The target was a DUF86 domain-containing protein from candidate-phyla bacteria, with this sequence: MQRGEATIVNREVIEAHLGNIALHVAHLKSLRTRSLVEFSRDWLAFYAAERGIQIAVQNLLDIGAHILADFGDSQWDEYKQIPVELARYGVVPQEYVERAQRMAGMRNLLVHQYTEIDVDQVYEVLKNHLDDFDRFAAYVKAYLDRSPP

The starting design was a 78-residue minibinder: SRRRRQIIGLRQYLKVLKRVRKSASDDDAKLIKPVIDAIKDFLYAAKNGDDDVDEAEAELYALLNSEDFIEFERNYDQ

The two are predicted to dock like this:
Amino acid sequence: MQRGEATIVNREVIEAHLGNIALHVAHLKSLRTRSLVEFSRDWLAFYAAERGIQIAVQNLLDIGAHILADFGDSQWDEYKQIPVELARYGVVPQEYVERAQRMAGMRNLLVHQYTEIDVDQVYEVLKNHLDDFDRFAAYVKAYLDRSPP
Amino acid sequence: SRRRRQIIGLRQYLKVLKRVRKSASDDDAKLIKPVIDAIKDFLYAAKNGDDDVDEAEAELYALLNSEDFIEFERNYDQ
């Protein structure tokens, strides 16, 4: 699997997911101009933020799963395990794991328990945690750069 | 379903307004209180199938769309 064709396909898939993350994170950043009170009343903005977070996190997890498939002995069956496995193989630093697990947990709430999600939780992500996606993108790009095509 | 989504959104908004009111200045609290009461009245009418639910909704949105309240929302903790 060290042939350039297999490596090129994997890199192109990962870069497409990174592009999707960047697109949705940019939109989420544009919602930051609202105050909490303003945001909590504008349920169209609230639902757009929920959808944007869900999509961005799903692309992050899909990149992780794709990378881990190249390690034949990696095993996971819950999304929260993906960051742990990525750290075990040196793709992300250990101190990043909790940040990504928080996002996996948020994605699970948005997909399975939408009546349990609090507007404060969505606003917290919007104001304080969007850089977690930028960090992930940087770790993945560094991993790809040090991995031969 | 539009009504259901509106009710869910207003319950979230009510929770935020109650919290904000507790720490608000006296002037802001006076502005927030009628909105809180109008949301509660609308949610009660909607839950019980009250004949005046549309009037409760109209009263709520008149308050929400006032210039003073919109300015409060925009400037909250910015």

The site lay mainly along two stretches of the target. One ran from R34 to R51, mostly helical, and included L36, V37, S40, R41 and W43. The other ran from Y114 to D120, with V119 flanked by the acidic D118 and D120.

The binder approached chiefly with its first helix. Its Q12 hydrogen-bonded to the backbone of target I117 and V119, its Y13 and V16 rested against the stretch from L36 to R41, and its K15 and R19 paired with target D118 and D120. Farther along the binder, L64, E73 and Y76 met the target around V37 and R41.

Every structure and every shift in binding here was computed, and none was checked by experiment. Each variant was compared with the parent sequence, meaning the best design up to that point.

The first variant, Q78L, was predicted to bind more weakly. Q78 ended the binder's chain and had no lasting contact with the target, yet with leucine there the complex could not be modelled reliably. No lost contact accounted for this.

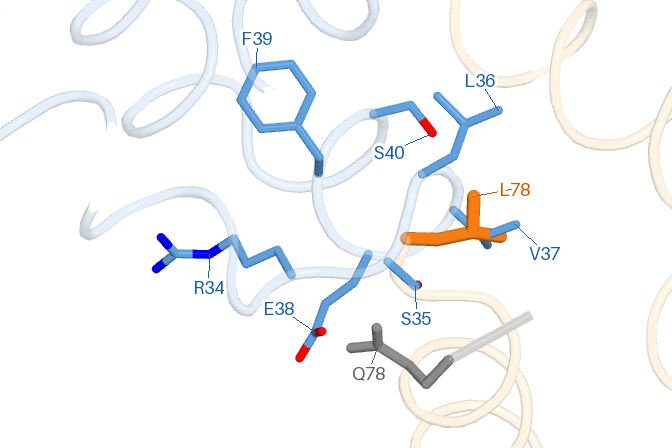
Q78L laid onto the parent's pose near target R34 to S40, with the old side chain gray, the new one orange and target residues blue. Here and below, any dashes link polar atoms that lie close in one sampled model; only those that persist from model to model count as bonds in the text.

F72H, in the binder's fourth helix, was computed to be unfavorable. The phenylalanine had only grazed target V37, and the histidine variant had no dependable placement. A more polar ring may have suited that hydrophobic neighbor poorly, or disturbed the binder's own packing.

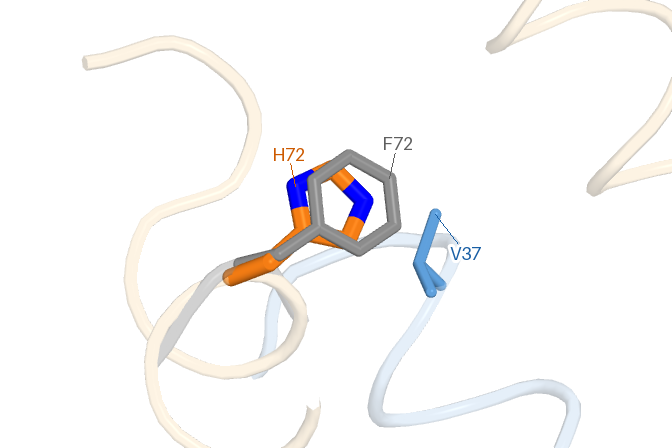
F72H beside target V37.

L10N and Y13D together came out behind in the prediction. Binder L10 had made no regular contact, but Y13 had lain across target V37, S40 and R41, and the variant's binding geometry was uncertain. Aspartate might seem a natural partner for arginine, but it could not supply a ring's broad surface. That was a plausible cause, although L10N could have contributed.

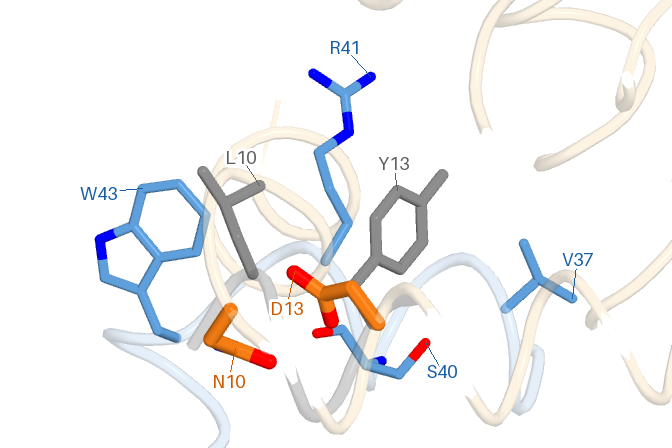
Y13D and L10N, overlaid on the parent's pose, with target V37, S40, R41 and W43.

Combining R19L with E73K was expected to reduce affinity. Binder R19 had formed a salt bridge with target D120, while binder E73 had formed one with R41 and also touched S35 and V37. No trustworthy complex emerged. Leucine removed a complementary charge and lysine brought a positive one toward an arginine, so either could have been responsible.

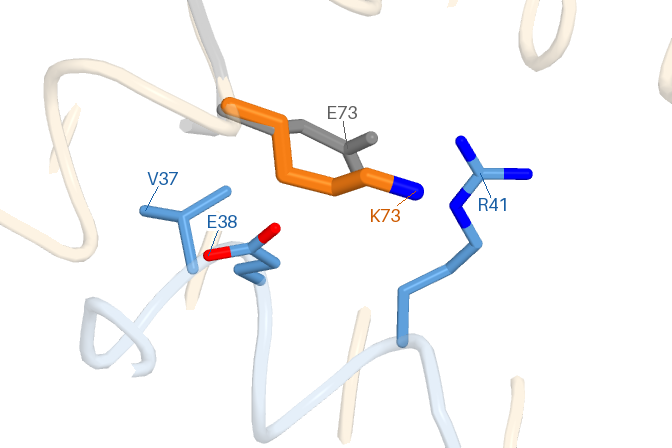
E73K superimposed on the parent's pose, near target V37, E38 and R41.

A variant carrying V16K and Q78L was predicted to bind more weakly. Binder V16 had nestled against target L36 and S40, and the new sequence found no convincing position on the target. Since Q78L had been unfavorable alone, this said little about the lysine.

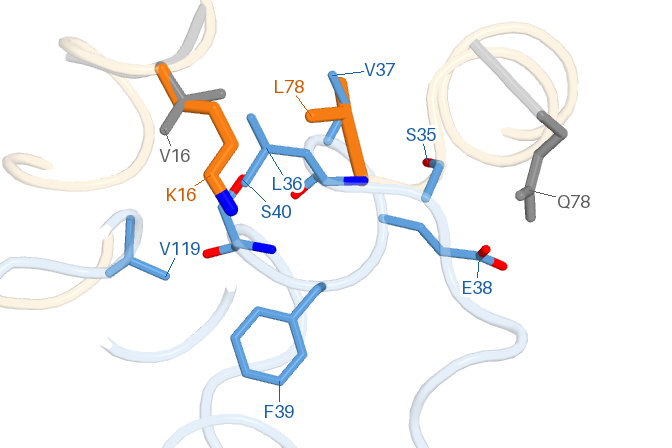
V16K and Q78L laid onto the parent's pose, with target S35 to S40 and V119.

V16K by itself was also computed to be unfavorable, again without a reliable complex. The likely reason was that the spot beside target L36 and S40 suited a compact hydrophobic group. Lysine is long, and its charge is costly to shield from water.

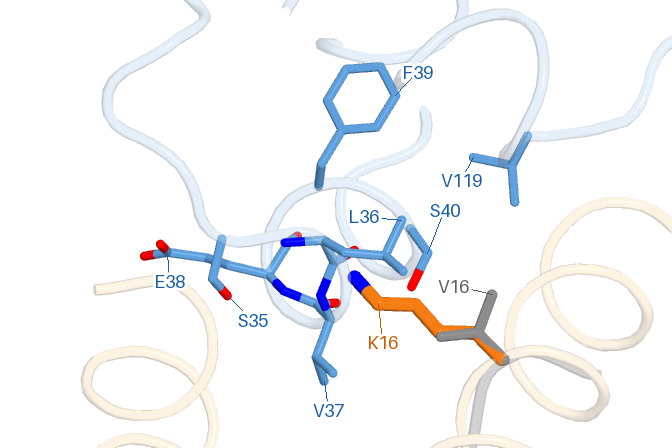
V16K overlaid on the parent's pose, near target L36, V37, S40 and V119.

R4H left predicted binding essentially unchanged. Neither arginine nor histidine at this spot, early in the binder's first helix, kept up any contact with the target.

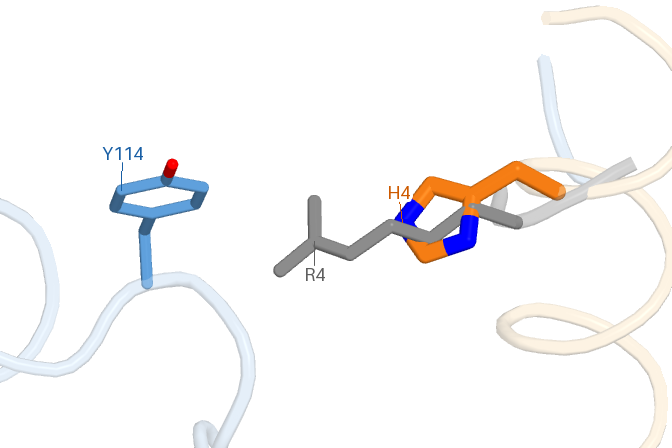
R4H with target Y114.

L64S, in the binder's third helix, was predicted to bind more tightly. Leucine had leaned on target R41 and hydrogen-bonded to it through the backbone. Serine kept the backbone bond and added a hydrogen bond of its own, suggesting that a small polar group suited the arginine's charged end. Elsewhere, binder R2 and Q6 settled against target W43, while binder Y13 slipped off V37, so the benefit need not have been purely local. This variant became the parent sequence.

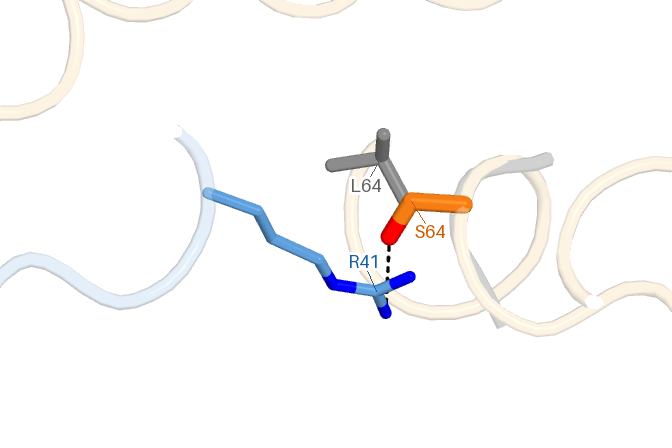
L64S next to target R41.

Y76Q paired with Q78L came out behind in the prediction. Binder Y76, in the closing loop, had rested on target V37, and the variant could not be placed with any certainty. With the previously unfavorable Q78L present, the cost could not be assigned to losing the tyrosine.

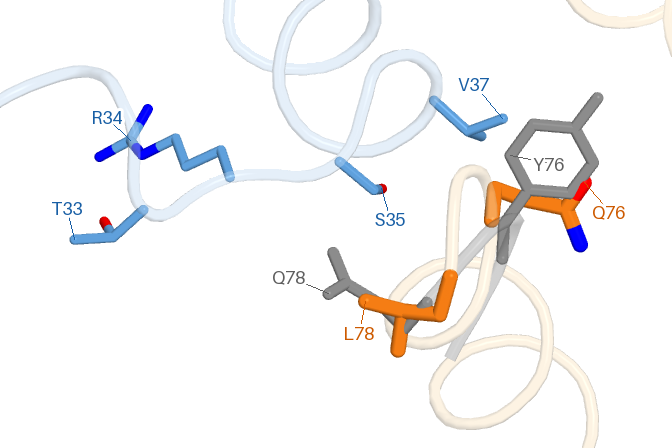
Y76Q and Q78L near target T33, R34, S35 and V37.

For R11K, the computed binding was about the same. In this parent sequence, binder R11 formed a salt bridge with target E116, whereas lysine held no persistent contact. That bridge apparently contributed little, as is common for charge pairs exposed to water.

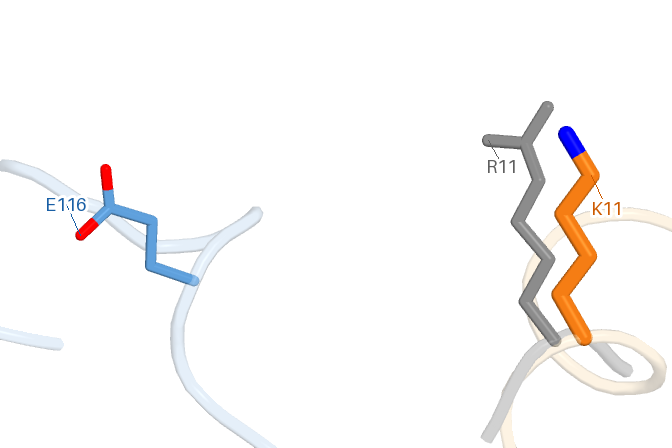
R11K and target E116.

G9A, Y13H and R74I together were expected to make little difference to affinity. Binder A9 sat against target W43, which glycine had only brushed. Binder H13 stayed on target S40 and R41 and added a hydrogen bond to S40, and binder I74 made firmer contact with target E38. However, binder R2 and Q6 left W43, and binder R5 left Y47. Gains and losses may have cancelled, and the parent sequence was retained.

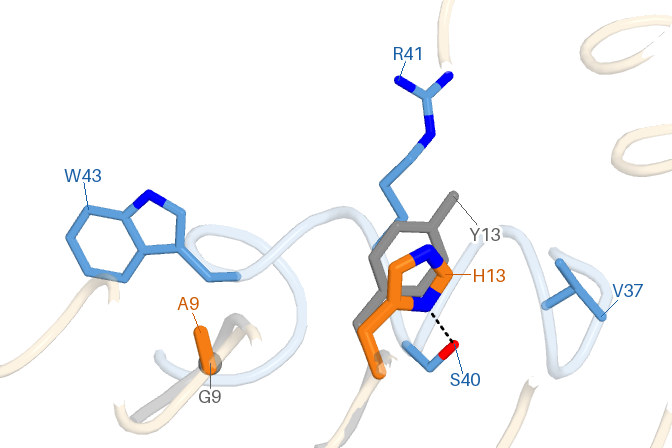
Y13H and G9A with target V37, S40, R41 and W43.

R11K combined with V16F was predicted to bind much more weakly, and gave no credible complex. Since R11K alone had been neutral despite losing its bridge to target E116, suspicion fell on V16F. Phenylalanine is hydrophobic but far bulkier than valine. Taken with V16K, this suggested limited room against target L36 and S40.

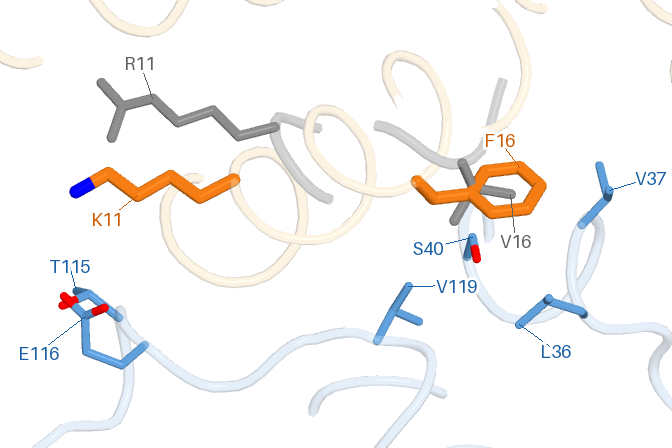
V16F and R11K with target L36, V37, S40, T115, E116 and V119.

I70V with E73A, both in the binder's fourth helix, came out far ahead in the prediction. Position 70 only skimmed target R41 before and after. Alanine at 73 gave up the salt bridge to R41, kept the backbone hydrogen bond to S35, and fitted against target V37 and E38. Binder I8 also gained contact with target Y114 and T115, and binder F69 with V37, although S64 lost its added hydrogen bond to R41.

Removing a glutamate from beside the acidic E38 may have relieved repulsion and allowed a closer fit. That reading would also accommodate the earlier E73K variant, whose lysine was long and charged, but neither change here was tested alone. Both entered the parent sequence.

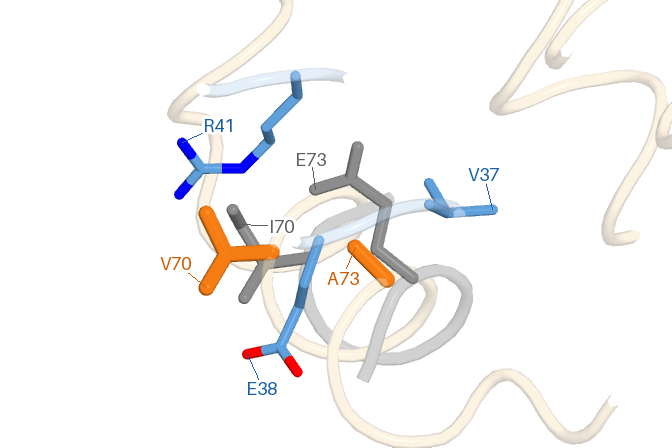
E73A and I70V near target V37, E38 and R41.

Y13H, S64G and Q78R together were computed to be strongly unfavorable. Binder H13 again hydrogen-bonded to target S40, and G64 made a backbone hydrogen bond to R41, which serine now scarcely reached. Binder R78 traded glutamine's contact with target L36 for a salt bridge to E38 and a bond to the T33 backbone. These additions did not explain the outcome. Binder F69 did lose touch with target V37, and glycine may have loosened the third helix, but the cause remained open.

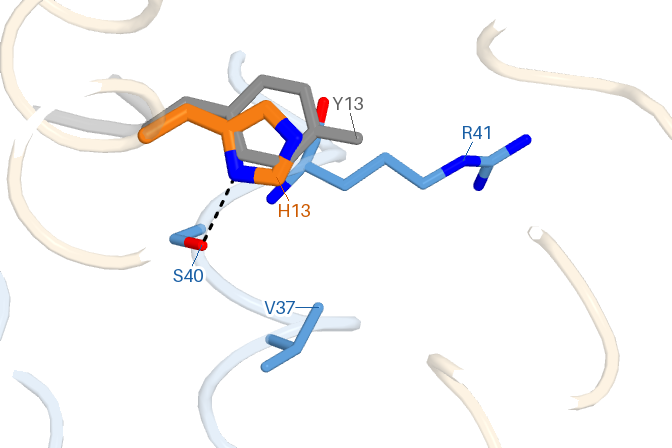
Y13H beside target V37, S40 and R41.

The combination of R5V, Q12Y and R19H was expected to reduce affinity sharply. Binder R5 had lain along target W43, Y47 and Y114 and paired with E50. Binder Q12 had touched F46, D118 and V119 and bonded to the V119 backbone, while R19 had paired with D120. The variant yielded no dependable structure with the target. Tyrosine lacks glutamine's amide, and valine and histidine lack arginine's reach and steady charge, so any of the three could have mattered.

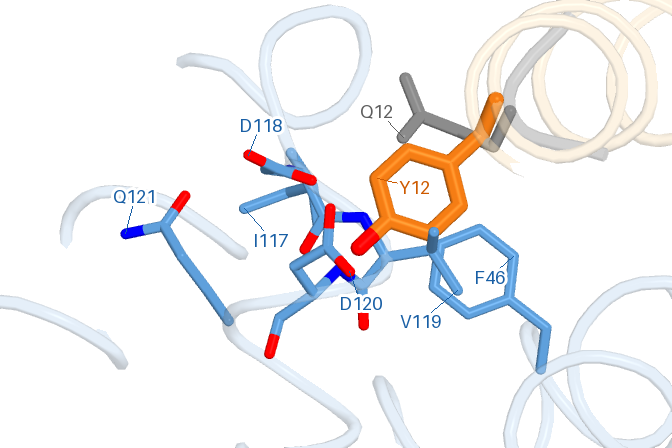
Q12Y superimposed on the parent's pose, with target F46 and I117 to Q121.

A variant with L10Q, Y13F and V70A was predicted to bind more tightly. Binder Q10 just reached target W43, and A70 stayed at the fringe of R41. F13 covered target S40 and R41 as tyrosine had, suggesting that the hydroxyl was dispensable. Binder S64 came to rest against R41, while binder N65 lost a hydrogen bond to it. These modest shifts singled out no one change, and all three were carried into the parent sequence.

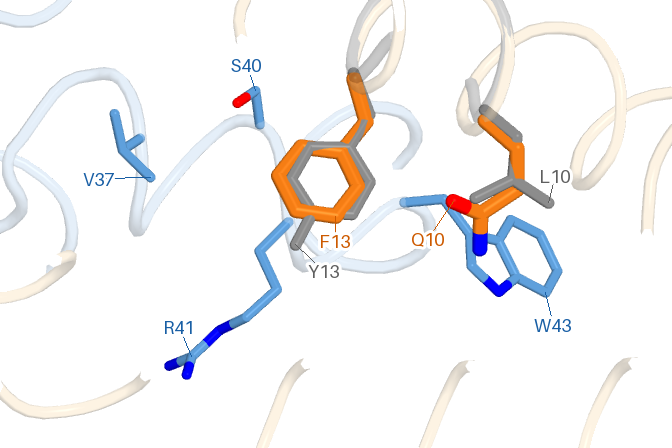
Y13F and L10Q with target V37, S40, R41 and W43.

K15Q with Q78M fell far behind in the prediction, and the complex could no longer be modelled with confidence. Binder K15 had formed a salt bridge with target D118, which neutral glutamine could not reproduce. That was an appealing explanation, since binder Q78 only grazed target R34 and S35. Still, Q78L had shown that the chain's end could matter without an obvious contact.

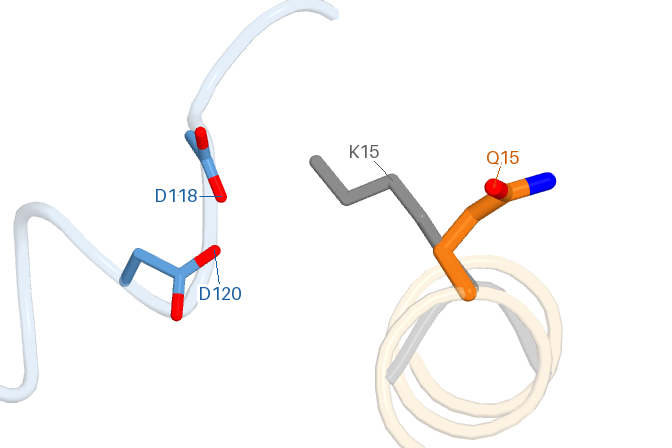
K15Q laid onto the parent's pose near target D118 and D120.

With Y76S, predicted affinity held roughly level. Serine stayed against target V37 and added a hydrogen bond to S35. Binder V16 and L17 gained contact with V37, and binder D77 with S35, while A73 drew away from target E38. The aromatic ring thus seemed unnecessary here, but the parent sequence kept it.

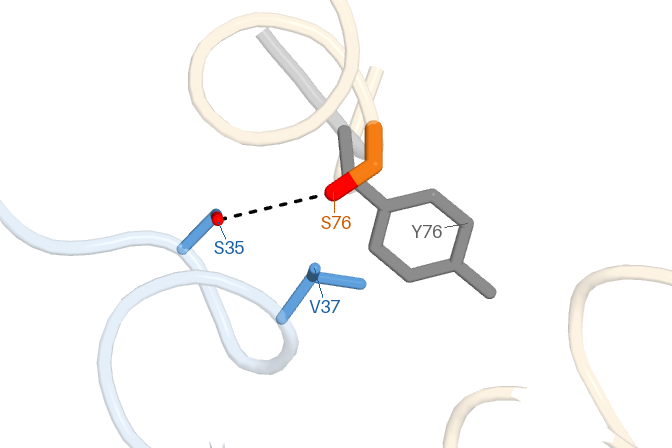
Y76S beside target S35 and V37.

R4A, I8R and A70K together were computed to be about neutral. Binder position 4 lost a glancing contact with target Y114, and K70 remained at the edge of R41. Where binder I8 had rested on target Y114 and T115, arginine lay against F46 and Y114, paired with E50, and bonded to the backbone of Y114 and I117. Meanwhile, binder Q12 lost its bond to the I117 backbone, and S64 lost its backbone bond to R41. The new interactions may simply have replaced old ones, and these changes were not kept.

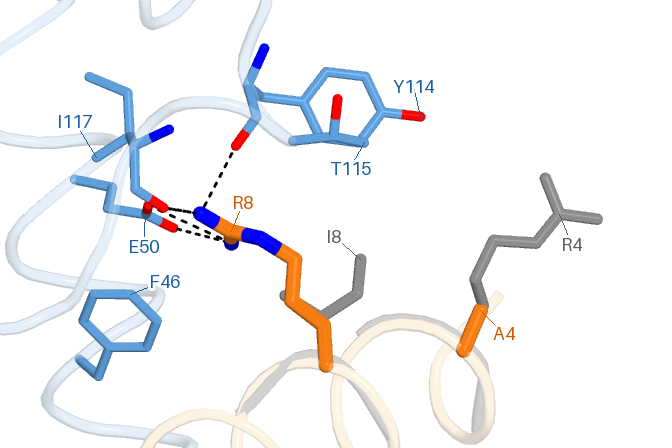
I8R and R4A with target F46, E50, Y114, T115 and I117.

The best design overall was therefore the one produced by L10Q, Y13F and V70A: SRRRRQIIGQRQFLKVLKRVRKSASDDDAKLIKPVIDAIKDFLYAAKNGDDDVDEAEAELYALSNSEDFAEFARNYDQ

Relative to the start, it carried L10Q, Y13F, L64S, I70A and E73A. It was predicted to bind much more tightly, with a confidently modelled interface.

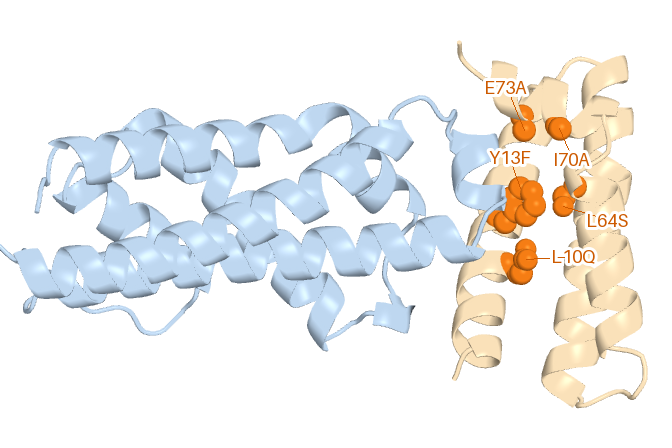
The whole final complex, with the target pale blue, the binder pale orange and the side chains that differ from the start as orange spheres.

For this target, the predictions favored a first helix bridging both stretches of the site. They supported a compact hydrophobic residue at binder position 16 against target L36 and S40, and an aromatic ring at 13 over S40 and R41. The best design also kept glutamine at 12 for the target's I117 and V119 backbone, and positive side chains at 15 and 19 for D118 and D120, although those three were only ever changed alongside other positions. Binder R2, R5 and Q6 covered target W43, and binder I8 met Y114 and T115.

Across the binder's later helices, the predictions favored small side chains: serine at 64 beside target R41 and, with less certain individual credit, alanine at 73 against V37 and E38. Binder positions 4, 11 and 76 tolerated the single substitutions tried. The predictions argued against charge or bulk at 16, histidine at 72 and leucine at 78, and more tentatively against aspartate at 13 and lysine at 73. Extra hydrogen bonds and salt bridges did not reliably improve computed binding, and the largest predicted gain came from a variant that gave up a salt bridge and made closer nonpolar contact.